A binder for this site on shikimate kinase from Oceanidesulfovibrio faces a mixed chemical problem. Nonpolar side chains lie scattered across helices and loops, interspersed with glutamates and arginines, so covering the oily surface risks stripping water from charged groups.

Target sequence: MHAERVFLIGPRASGKSSLGRLLAARTGAEFVDADIWAVERAGCEIAELVEREGWPAFRALESNILDELASRPGPLIAATGGGVVLNPANRKRMREDGMVVYIEVSAQTLADRLTADLLPGQRPSLTGLSPVEEVAKVLAEREPLYKETAHIVVDGEAPLDLLANELAARLGAASQI

Starting design, a 63-residue minibinder with three helices: SEAEAEFEALVRILFAIQYGDDEDEEEDEAARRRRYERFRRLIRSMLEKASLEEIFSPFLQLL

The two are predicted to dock like this:
């Protein structure tokens, strides 16, 4: 296995794009954000695509983009969508054609990041919903898939510069063989 | 009001799910504000046909 391609996996707000951009800068790799590609190809926001055409349309677009990225010559670092791991073919493709890095963040930290812009006095819990509980449910469903797909798990709550330096060193060592 | 405050909190959370992977993205404040207002109108339109829960739970699938 050679690390010409790096796939960053994890939920939104885990820091995939920020880490990916830093890692690309340190290694000279191309950086791609798969969700940005999805927006460009759909010609609309992902939420609008899902509202209009449903989840299967978005998941198909997501998989098509992954197939393209997995065939793209490296060096490449791709931030993938949070649900890309739901399809087992995507998990297999990423493991076979690249190095998969899972950016692990607790449900509490994700919820904190997602609620950071709330105005004073706003309630984070809506009509019996708890953002922390809902984030925890999504993460619980996906965590086993992230962990089984990942070659490397990193602490997404650590400083990004530290993570980027450690990953760049590991990728340099792997590619020298 | 309490109902309006809950709507604004929902919109901010959903906006963060949609766009908030990186708070340090280079974008001028006016452009970010226009994107937020467009998104807010989208959510309000969806609420004409669905409850807050019916929007929030499926929207988390983008997470």
């Amino acid at each position: 296995m050679h690390a010409e391609r790096v796939f960053l996996i994890g939920p939104r707000a885990s820091g995939k794009s920020s880490l990916g951009r830093l890692l690309a800068a340190r290694t000279g790799a191309e950086f791609v954000d798969a969700d940005i590609w999805a927006v460009e190809r759909a010609g609309c926001e992902i939420a609008e695509l899902v509202e209009r055409e449903g989840w299967p349309a978005f998941r198909a677009l997501e998989s098509n983009i992954l197939d393209e990225l997995a065939s793209r010559p490296g060096p490449l670092i791709a931030a993938t969508g949070g649900g890309v791991v739901l399809n087992p073919a995507n998990r297999k493709r990423m493991r076979e054609d690249g190095m998969v890095v899972y950016i692990e963040v607790s449900a509490q930290t994700l919820a904190d990041r997602l609620t950071a812009d709330l105005l004073p006095g706003q309630r984070p819990s809506l009509t019996g919903l708890s953002p922390v509980e809902e984030v925890a449910k999504v993460l619980a469903e996906r965590e086993p898939l992230y962990k089984e797909t990942a070659h490397i798990v990193v602490d997404g709550e650590a400083p990004l510069d530290l993570l980027a330096n450690e990953l760049a060193a590991r990728l340099g060592a792997a590619s020298q063989i | 009001s309490e109902a309006e405050a809950e709507f604004e909190a929902l919109v901010r959370i959903l906006f963060a799910i949609q766009y908030g992977d990186d708070e340090d993205e280079e974008e001028d404040e006016a452009a970010r504000r226009r994107r937020y207002e467009r998104f807010r109108r989208l959510i309000r339109s969806m609420l004409e046909k669905a409850s807050l829960e019916e929007i929030f739970s499926p929207f988390l699938q983008l997470l």

Every structure and outcome here is a computed view of the interface, not a laboratory measurement.

## Variant 1: L42R, L63W

With L42R and L63W installed, the binder is predicted to be inferior to the starting design, which remains the current lead. Originally, L42 rests on target E48, and L63 lies against target R12, V135 and V138. The variant cannot be placed reliably, so contacts cannot explain the loss.

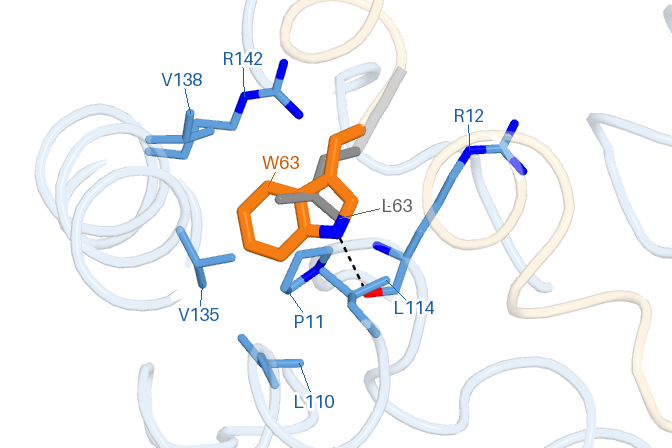
L63W beside target R12, V135 and V138, with the old side chain gray, the new one orange and target residues blue. In every panel, a dashed line is a polar contact in that particular model; the text follows the consensus of the predictions, so the two can differ.

## Variant 2: E6A, L10A, S45R

Following E6A, L10A and S45R, predicted affinity is maintained, and the current lead stays. A10 still meets target L126, but A6 only grazes it. R45 adds a salt bridge to target E48 where serine had no steady partner, so small gains and losses may cancel.

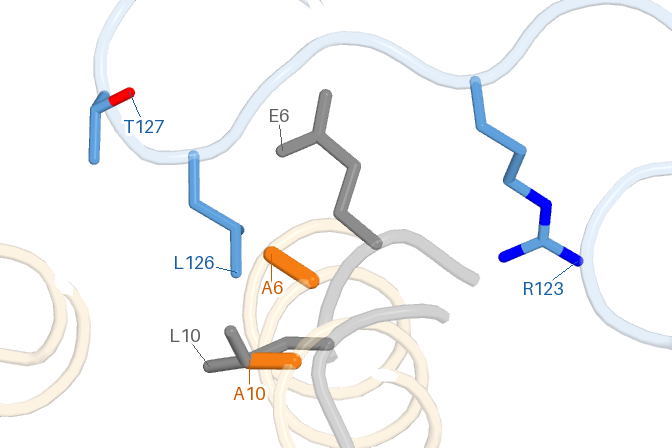
E6A and L10A near target R123, L126 and T127.

## Variant 3: M46R, L52P, P58F

With M46R, L52P and P58F in place, the binder is predicted to outbind the current lead, and the edits are carried forward. R46 turns a glancing contact with target E51 into a salt bridge, and P52 newly reaches target L126. Where proline only brushed target W55, F58 covers A47, V50 and W55. Charge pairing and nonpolar burial could both contribute.

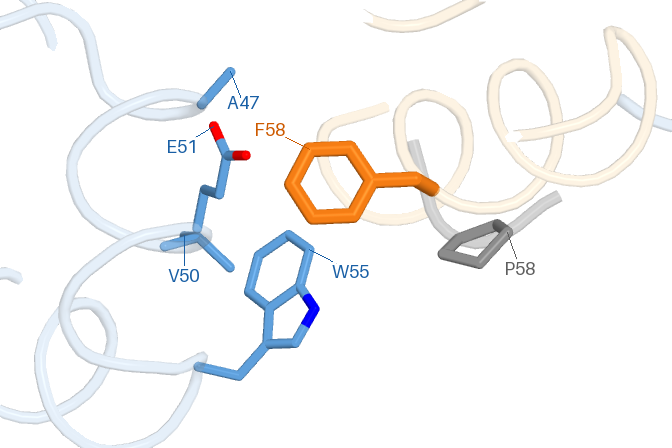
P58F with target A47, V50, E51 and W55.

## Variant 4: L10V, I13M, D22W

L10V, I13M and D22W are expected to give an inferior binder. V10 keeps target L126 and adds P124, M13 trades target L118 for P131, and W22 reaches target I36 and V39. Binder I17 loses its backbone hydrogen bond to target R12, which may outweigh removing an acid from beside target D33.

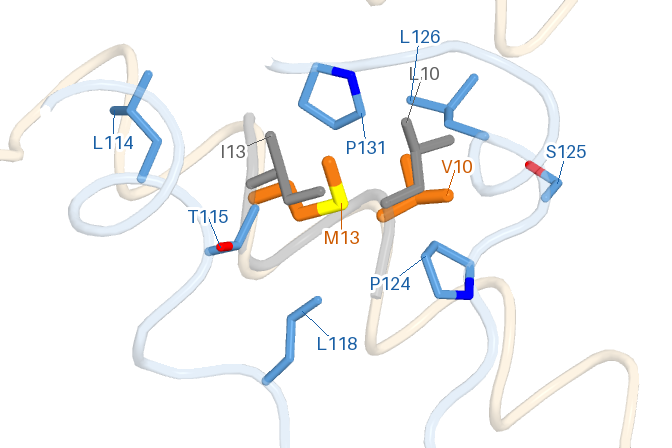
I13M and L10V among target T115, L118, P124, L126 and P131.

## Variant 5: R12Y, D21G, E25D

Computed affinity after R12Y, D21G and E25D decreases. Y12 extends from target L118 to T115 and D117, but G21 gives up a hydrogen bond to the backbone of target G15, and D25 no longer reaches target R21. Weaker anchoring of the binder's loop is one plausible cause.

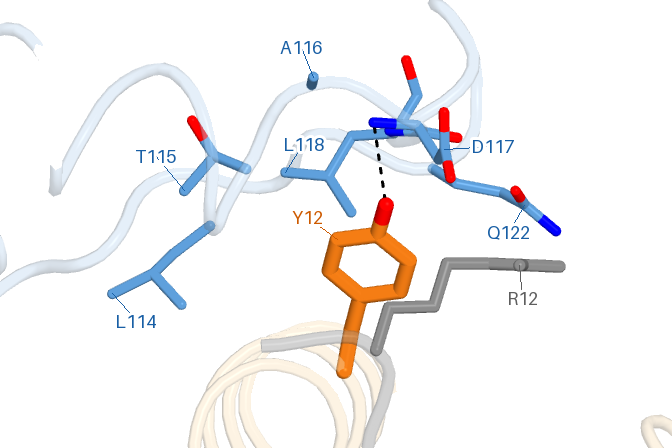
Binder edit R12Y beside target T115, D117 and L118.

## Variant 6: E8D, R38Q, L42K

Carrying E8D, R38Q and L42K, the modelled binder roughly matches the current lead, which is retained. All three positions make at most marginal contact before and after. Elsewhere, binder D21 gains hydrogen bonds while binder Y19 loses its bond to target E45, perhaps an even exchange.

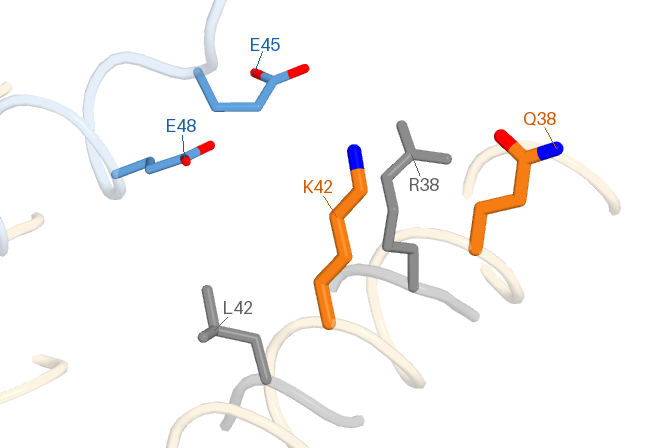
R38Q and L42K near target E45 and E48.

## Variant 7: L60M, L62G

With L60M and L62G installed, the binder is predicted to be superior and becomes the current lead. Flexible M60 reaches beyond target E134 to V135 and V138. G62 gives up leucine's packing against target R12, I46 and W55, along with a backbone hydrogen bond to R12. Methionine's reach may outweigh these losses, or removing leucine may relieve crowding.

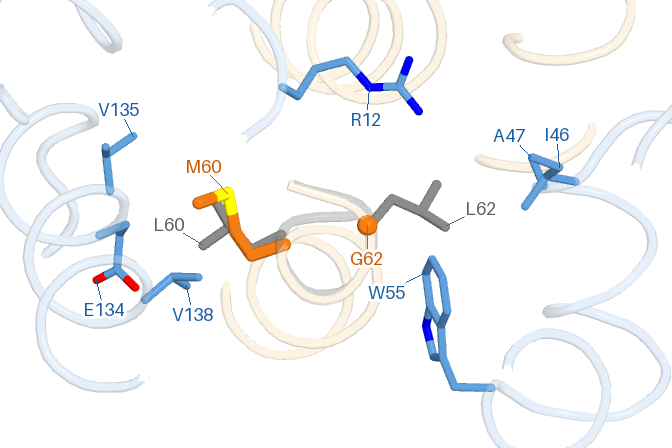
L60M and L62G with target R12, W55, E134, V135 and V138.

## Variant 8: A16R, Q18L

Following A16R and Q18L, predicted affinity holds about level, and neither edit is kept. R16 retains target L114 and adds hydrogen bonds and a salt bridge to target D117, while L18 adds target W55. Binder D21 loses its hydrogen bond to target A13, possibly offsetting these gains.

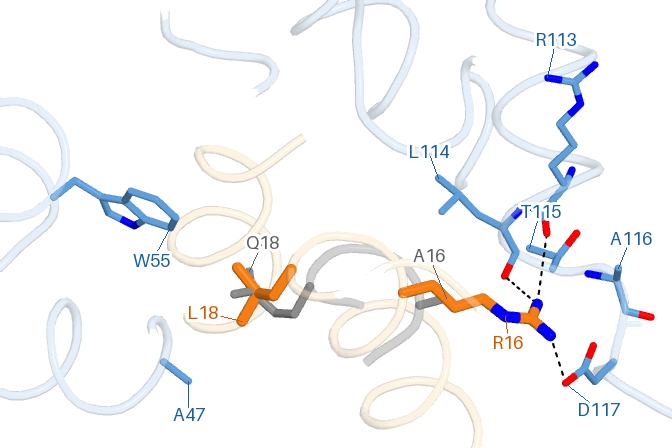
A16R and Q18L with target A47, W55, L114 and D117.

## Variant 9: A16P, L63E

With A16P and L63E in place, the binder is predicted to fall far short of the current lead. E63 loses target P11 and V135 and the backbone pairing with target R12. A carboxylate is probably costly in this nonpolar pocket. P16 still meets target L114, but proline may also strain the first helix.

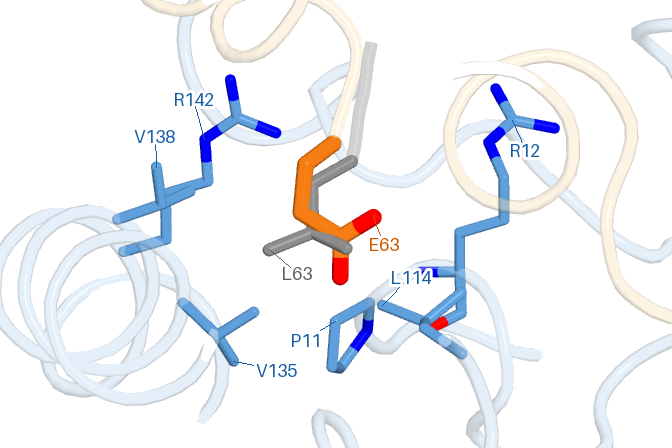
L63E among target P11, R12, V135, V138 and R142.

## Variant 10: R46N, E53D, L63Y

R46N, E53D and L63Y are expected to yield a poorer binder. Y63 keeps leucine's contacts and adds target L114, while position 53 stays peripheral. N46 loses the salt bridge to target E51, although binder K49 takes it up. The contacts alone do not explain the decline.

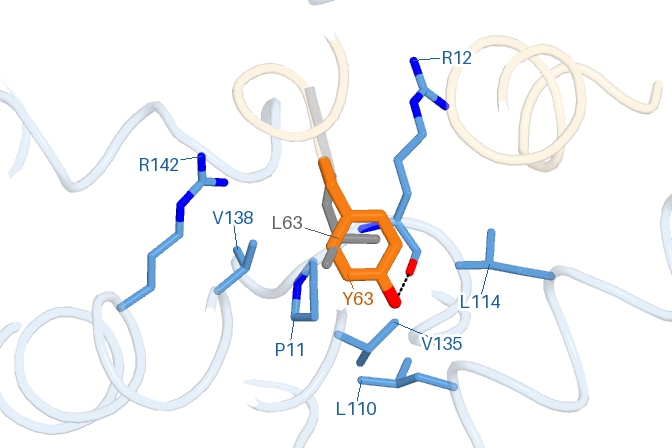
L63Y among target P11, R12, L114, V135 and V138.

## Variant 11: F56R, F58Y

Modelled affinity falls after F56R and F58Y. R56 forms a salt bridge with target E134 but abandons L129. Y58 keeps target V50 and W55 and adds a hydrogen bond to the V50 backbone. The new polar bonds may not repay the cost of shedding water.

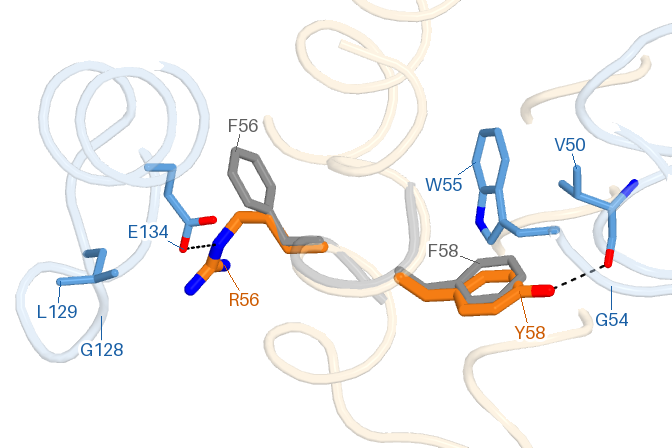
F58Y and F56R with target V50, W55, L129 and E134.

## Variant 12: A16G, L42V, F58Y

Bearing A16G, L42V and F58Y, the binder is predicted to underperform the current lead. G16 nearly lets go of target L114, V42 loses target A47, and Y58 hydrogen-bonds to target V50 instead of packing against it. Thinner packing and glycine's poor helix propensity are both plausible causes.

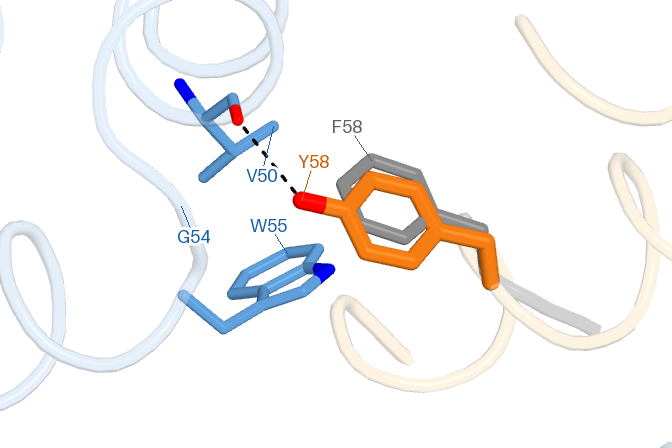
F58Y beside target V50, G54 and W55.

## Variant 13: E23P, F58H, F59Y

With E23P, F58H and F59Y installed, the computed binder proves inferior. P23 gains target S17 and R21, and Y59 keeps target A47. The smaller, more polar H58 retains its backbone hydrogen bond but no longer covers target V50 and W55, suggesting that this patch prefers phenylalanine.

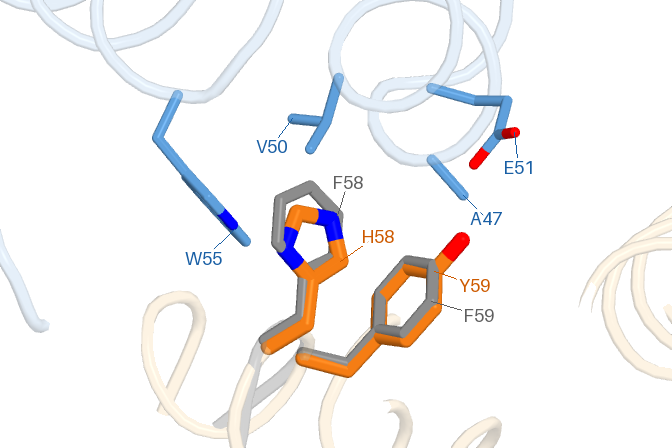
F58H and F59Y near target A47, V50 and W55.

## Variant 14: A9S, Q61H

Following A9S and Q61H, predicted affinity decreases. S9 adds a hydrogen bond to the backbone of target Q122, and H61 preserves glutamine's contacts with target W55, R59 and R142. Apart from binder D21 leaving target R12, the contacts offer little explanation.

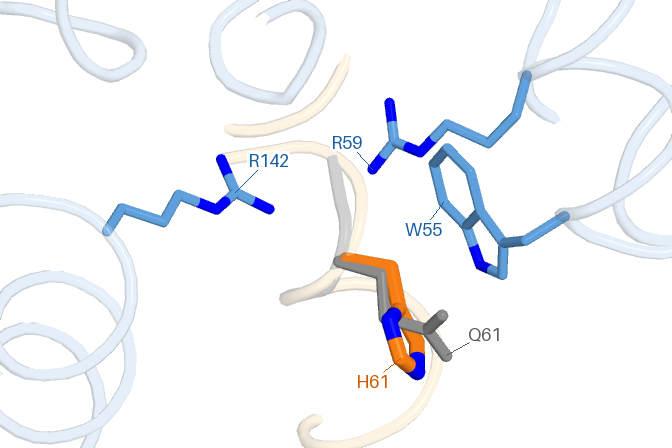
Q61H with target W55, R59 and R142.

## Variant 15: Q18L, R35K, G62A

With Q18L, R35K and G62A in place, the binder is predicted to outbind the current lead and replaces it. L18 keeps the backbone bond to target R12 but leaves A47, and K35 preserves the salt bridge to target E45. A62 restores packing on target W55 and a backbone hydrogen bond to R12. Small, helix-favoring alanine is a plausible contributor, although no variant isolates it.

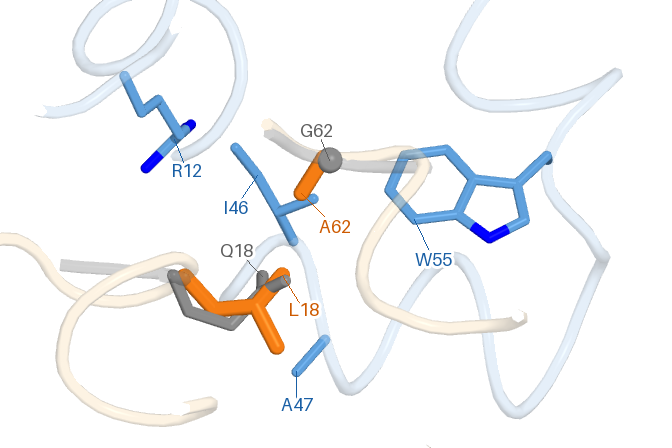
Q18L and G62A with target R12, I46, A47 and W55.

## Variant 16: E6A, E53Q

E6A and E53Q are expected to give an equivalent binder and are not adopted. A6 touches target L126 as glutamate did, while Q53 keeps target L129 and exchanges contact with G128 for a hydrogen bond to E134. Neither binder charge seems essential.

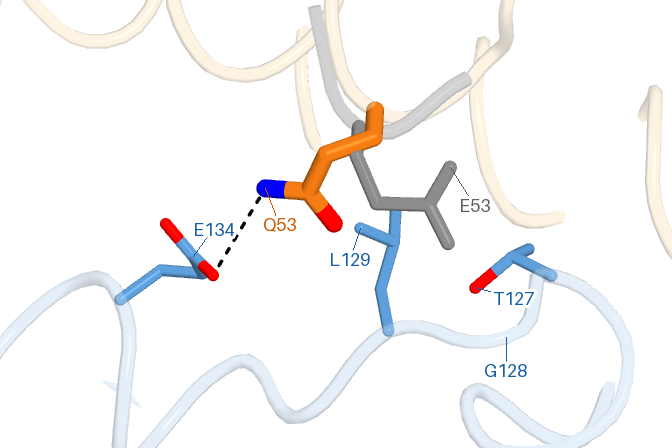
E53Q near target G128, L129 and E134.

## Variant 17: E6D, A16R, Y19L

Computed affinity after E6D, A16R and Y19L declines. R16 again pairs with target D117, but D6 leaves target L126 and L19 loses target A47. The binder shifts, and its I17 and L18 both lose backbone hydrogen bonds to target R12, which may cost more than the salt bridge supplies.

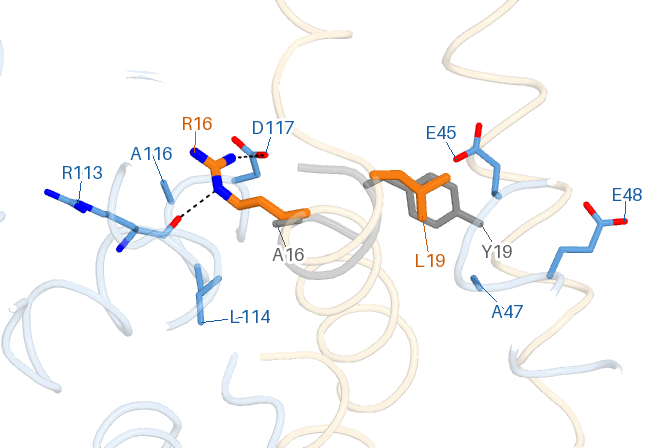
A16R and Y19L with target E45, A47, R113, L114 and D117.

## Variant 18: A9M, F39I

Carrying A9M and F39I, the modelled binder trails the current lead by a wide margin. M9 presses against target L118, L129 and P131, whereas alanine only skimmed the surface. I39 loses target A47, and binder K35 parts from target E45. Added bulk on one side may loosen the other, though losing the aromatic ring could matter as much.

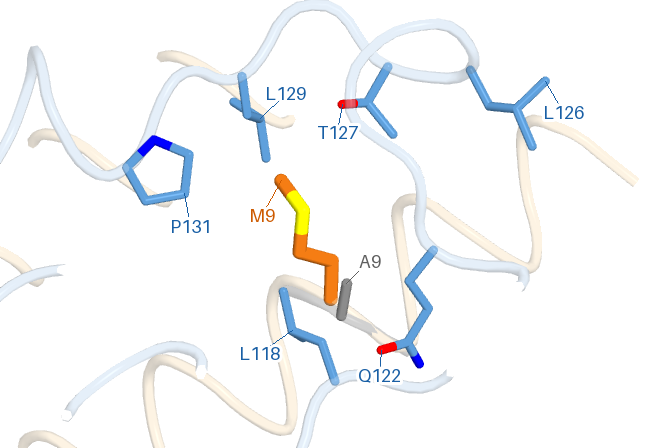
A9M among target L118, L126, L129 and P131.

## Variant 19: I13F, F39W, M60F

With I13F, F39W and M60F installed, the binder is predicted to be far inferior. F13 trades target L118 for L114, P124 and P131, W39 stays on target A47, and F60 adds target L126. The binder shifts and its R46 loses the salt bridge to target E51, suggesting that the larger side chains together overfill the site.

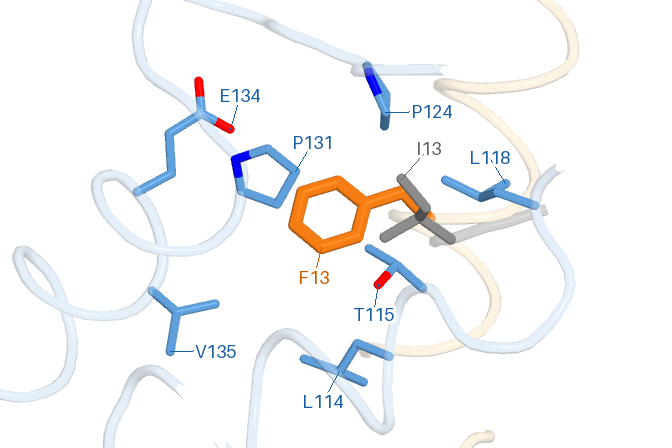
I13F among target L114, T115, L118, P124 and P131.

## What the target favors

The best design is variant 15, which differs from the start by Q18L, R35K, M46R, L52P, P58F, L60M and L62A. It is predicted to bind far better than the start, and its interface is modelled with confidence.

Final sequence: SEAEAEFEALVRILFAILYGDDEDEEEDEAARRRKYERFRRLIRSRLEKASPEEIFSFFMQAL

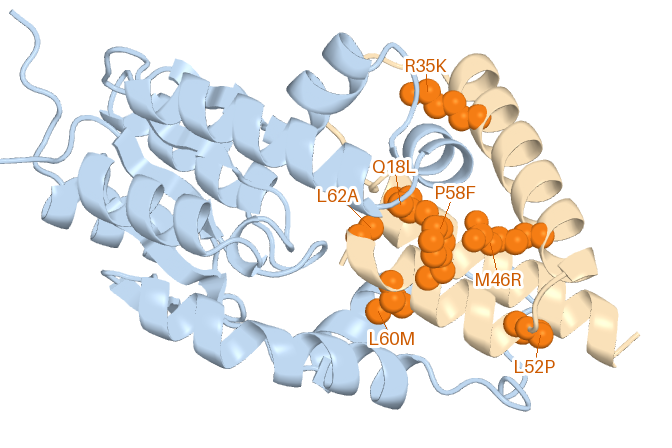
The final complex, with the target pale blue, the binder pale orange and side chains that differ from the start as orange spheres.

Because edits always come in groups, individual preferences are inferences. The predictions favor a closely fitted, largely nonpolar binder C-terminus: phenylalanine at 56 against target L129 and at 58 against target V50 and W55, flexible methionine at 60 and leucine at 63 against target V135 and V138, and a small residue at 62. Glutamine remains the favored residue at 61.

Around this core, they favor keeping the backbone hydrogen bonds from binder positions 17, 18, 62 and 63 to target R12, and basic residues at 35 and 46 facing target E45 and E51. They disfavor polar rings at 58, charged or aromatic residues at 63, helix breakers at 16 and extra bulk at 9 and 13, even when such edits add contacts.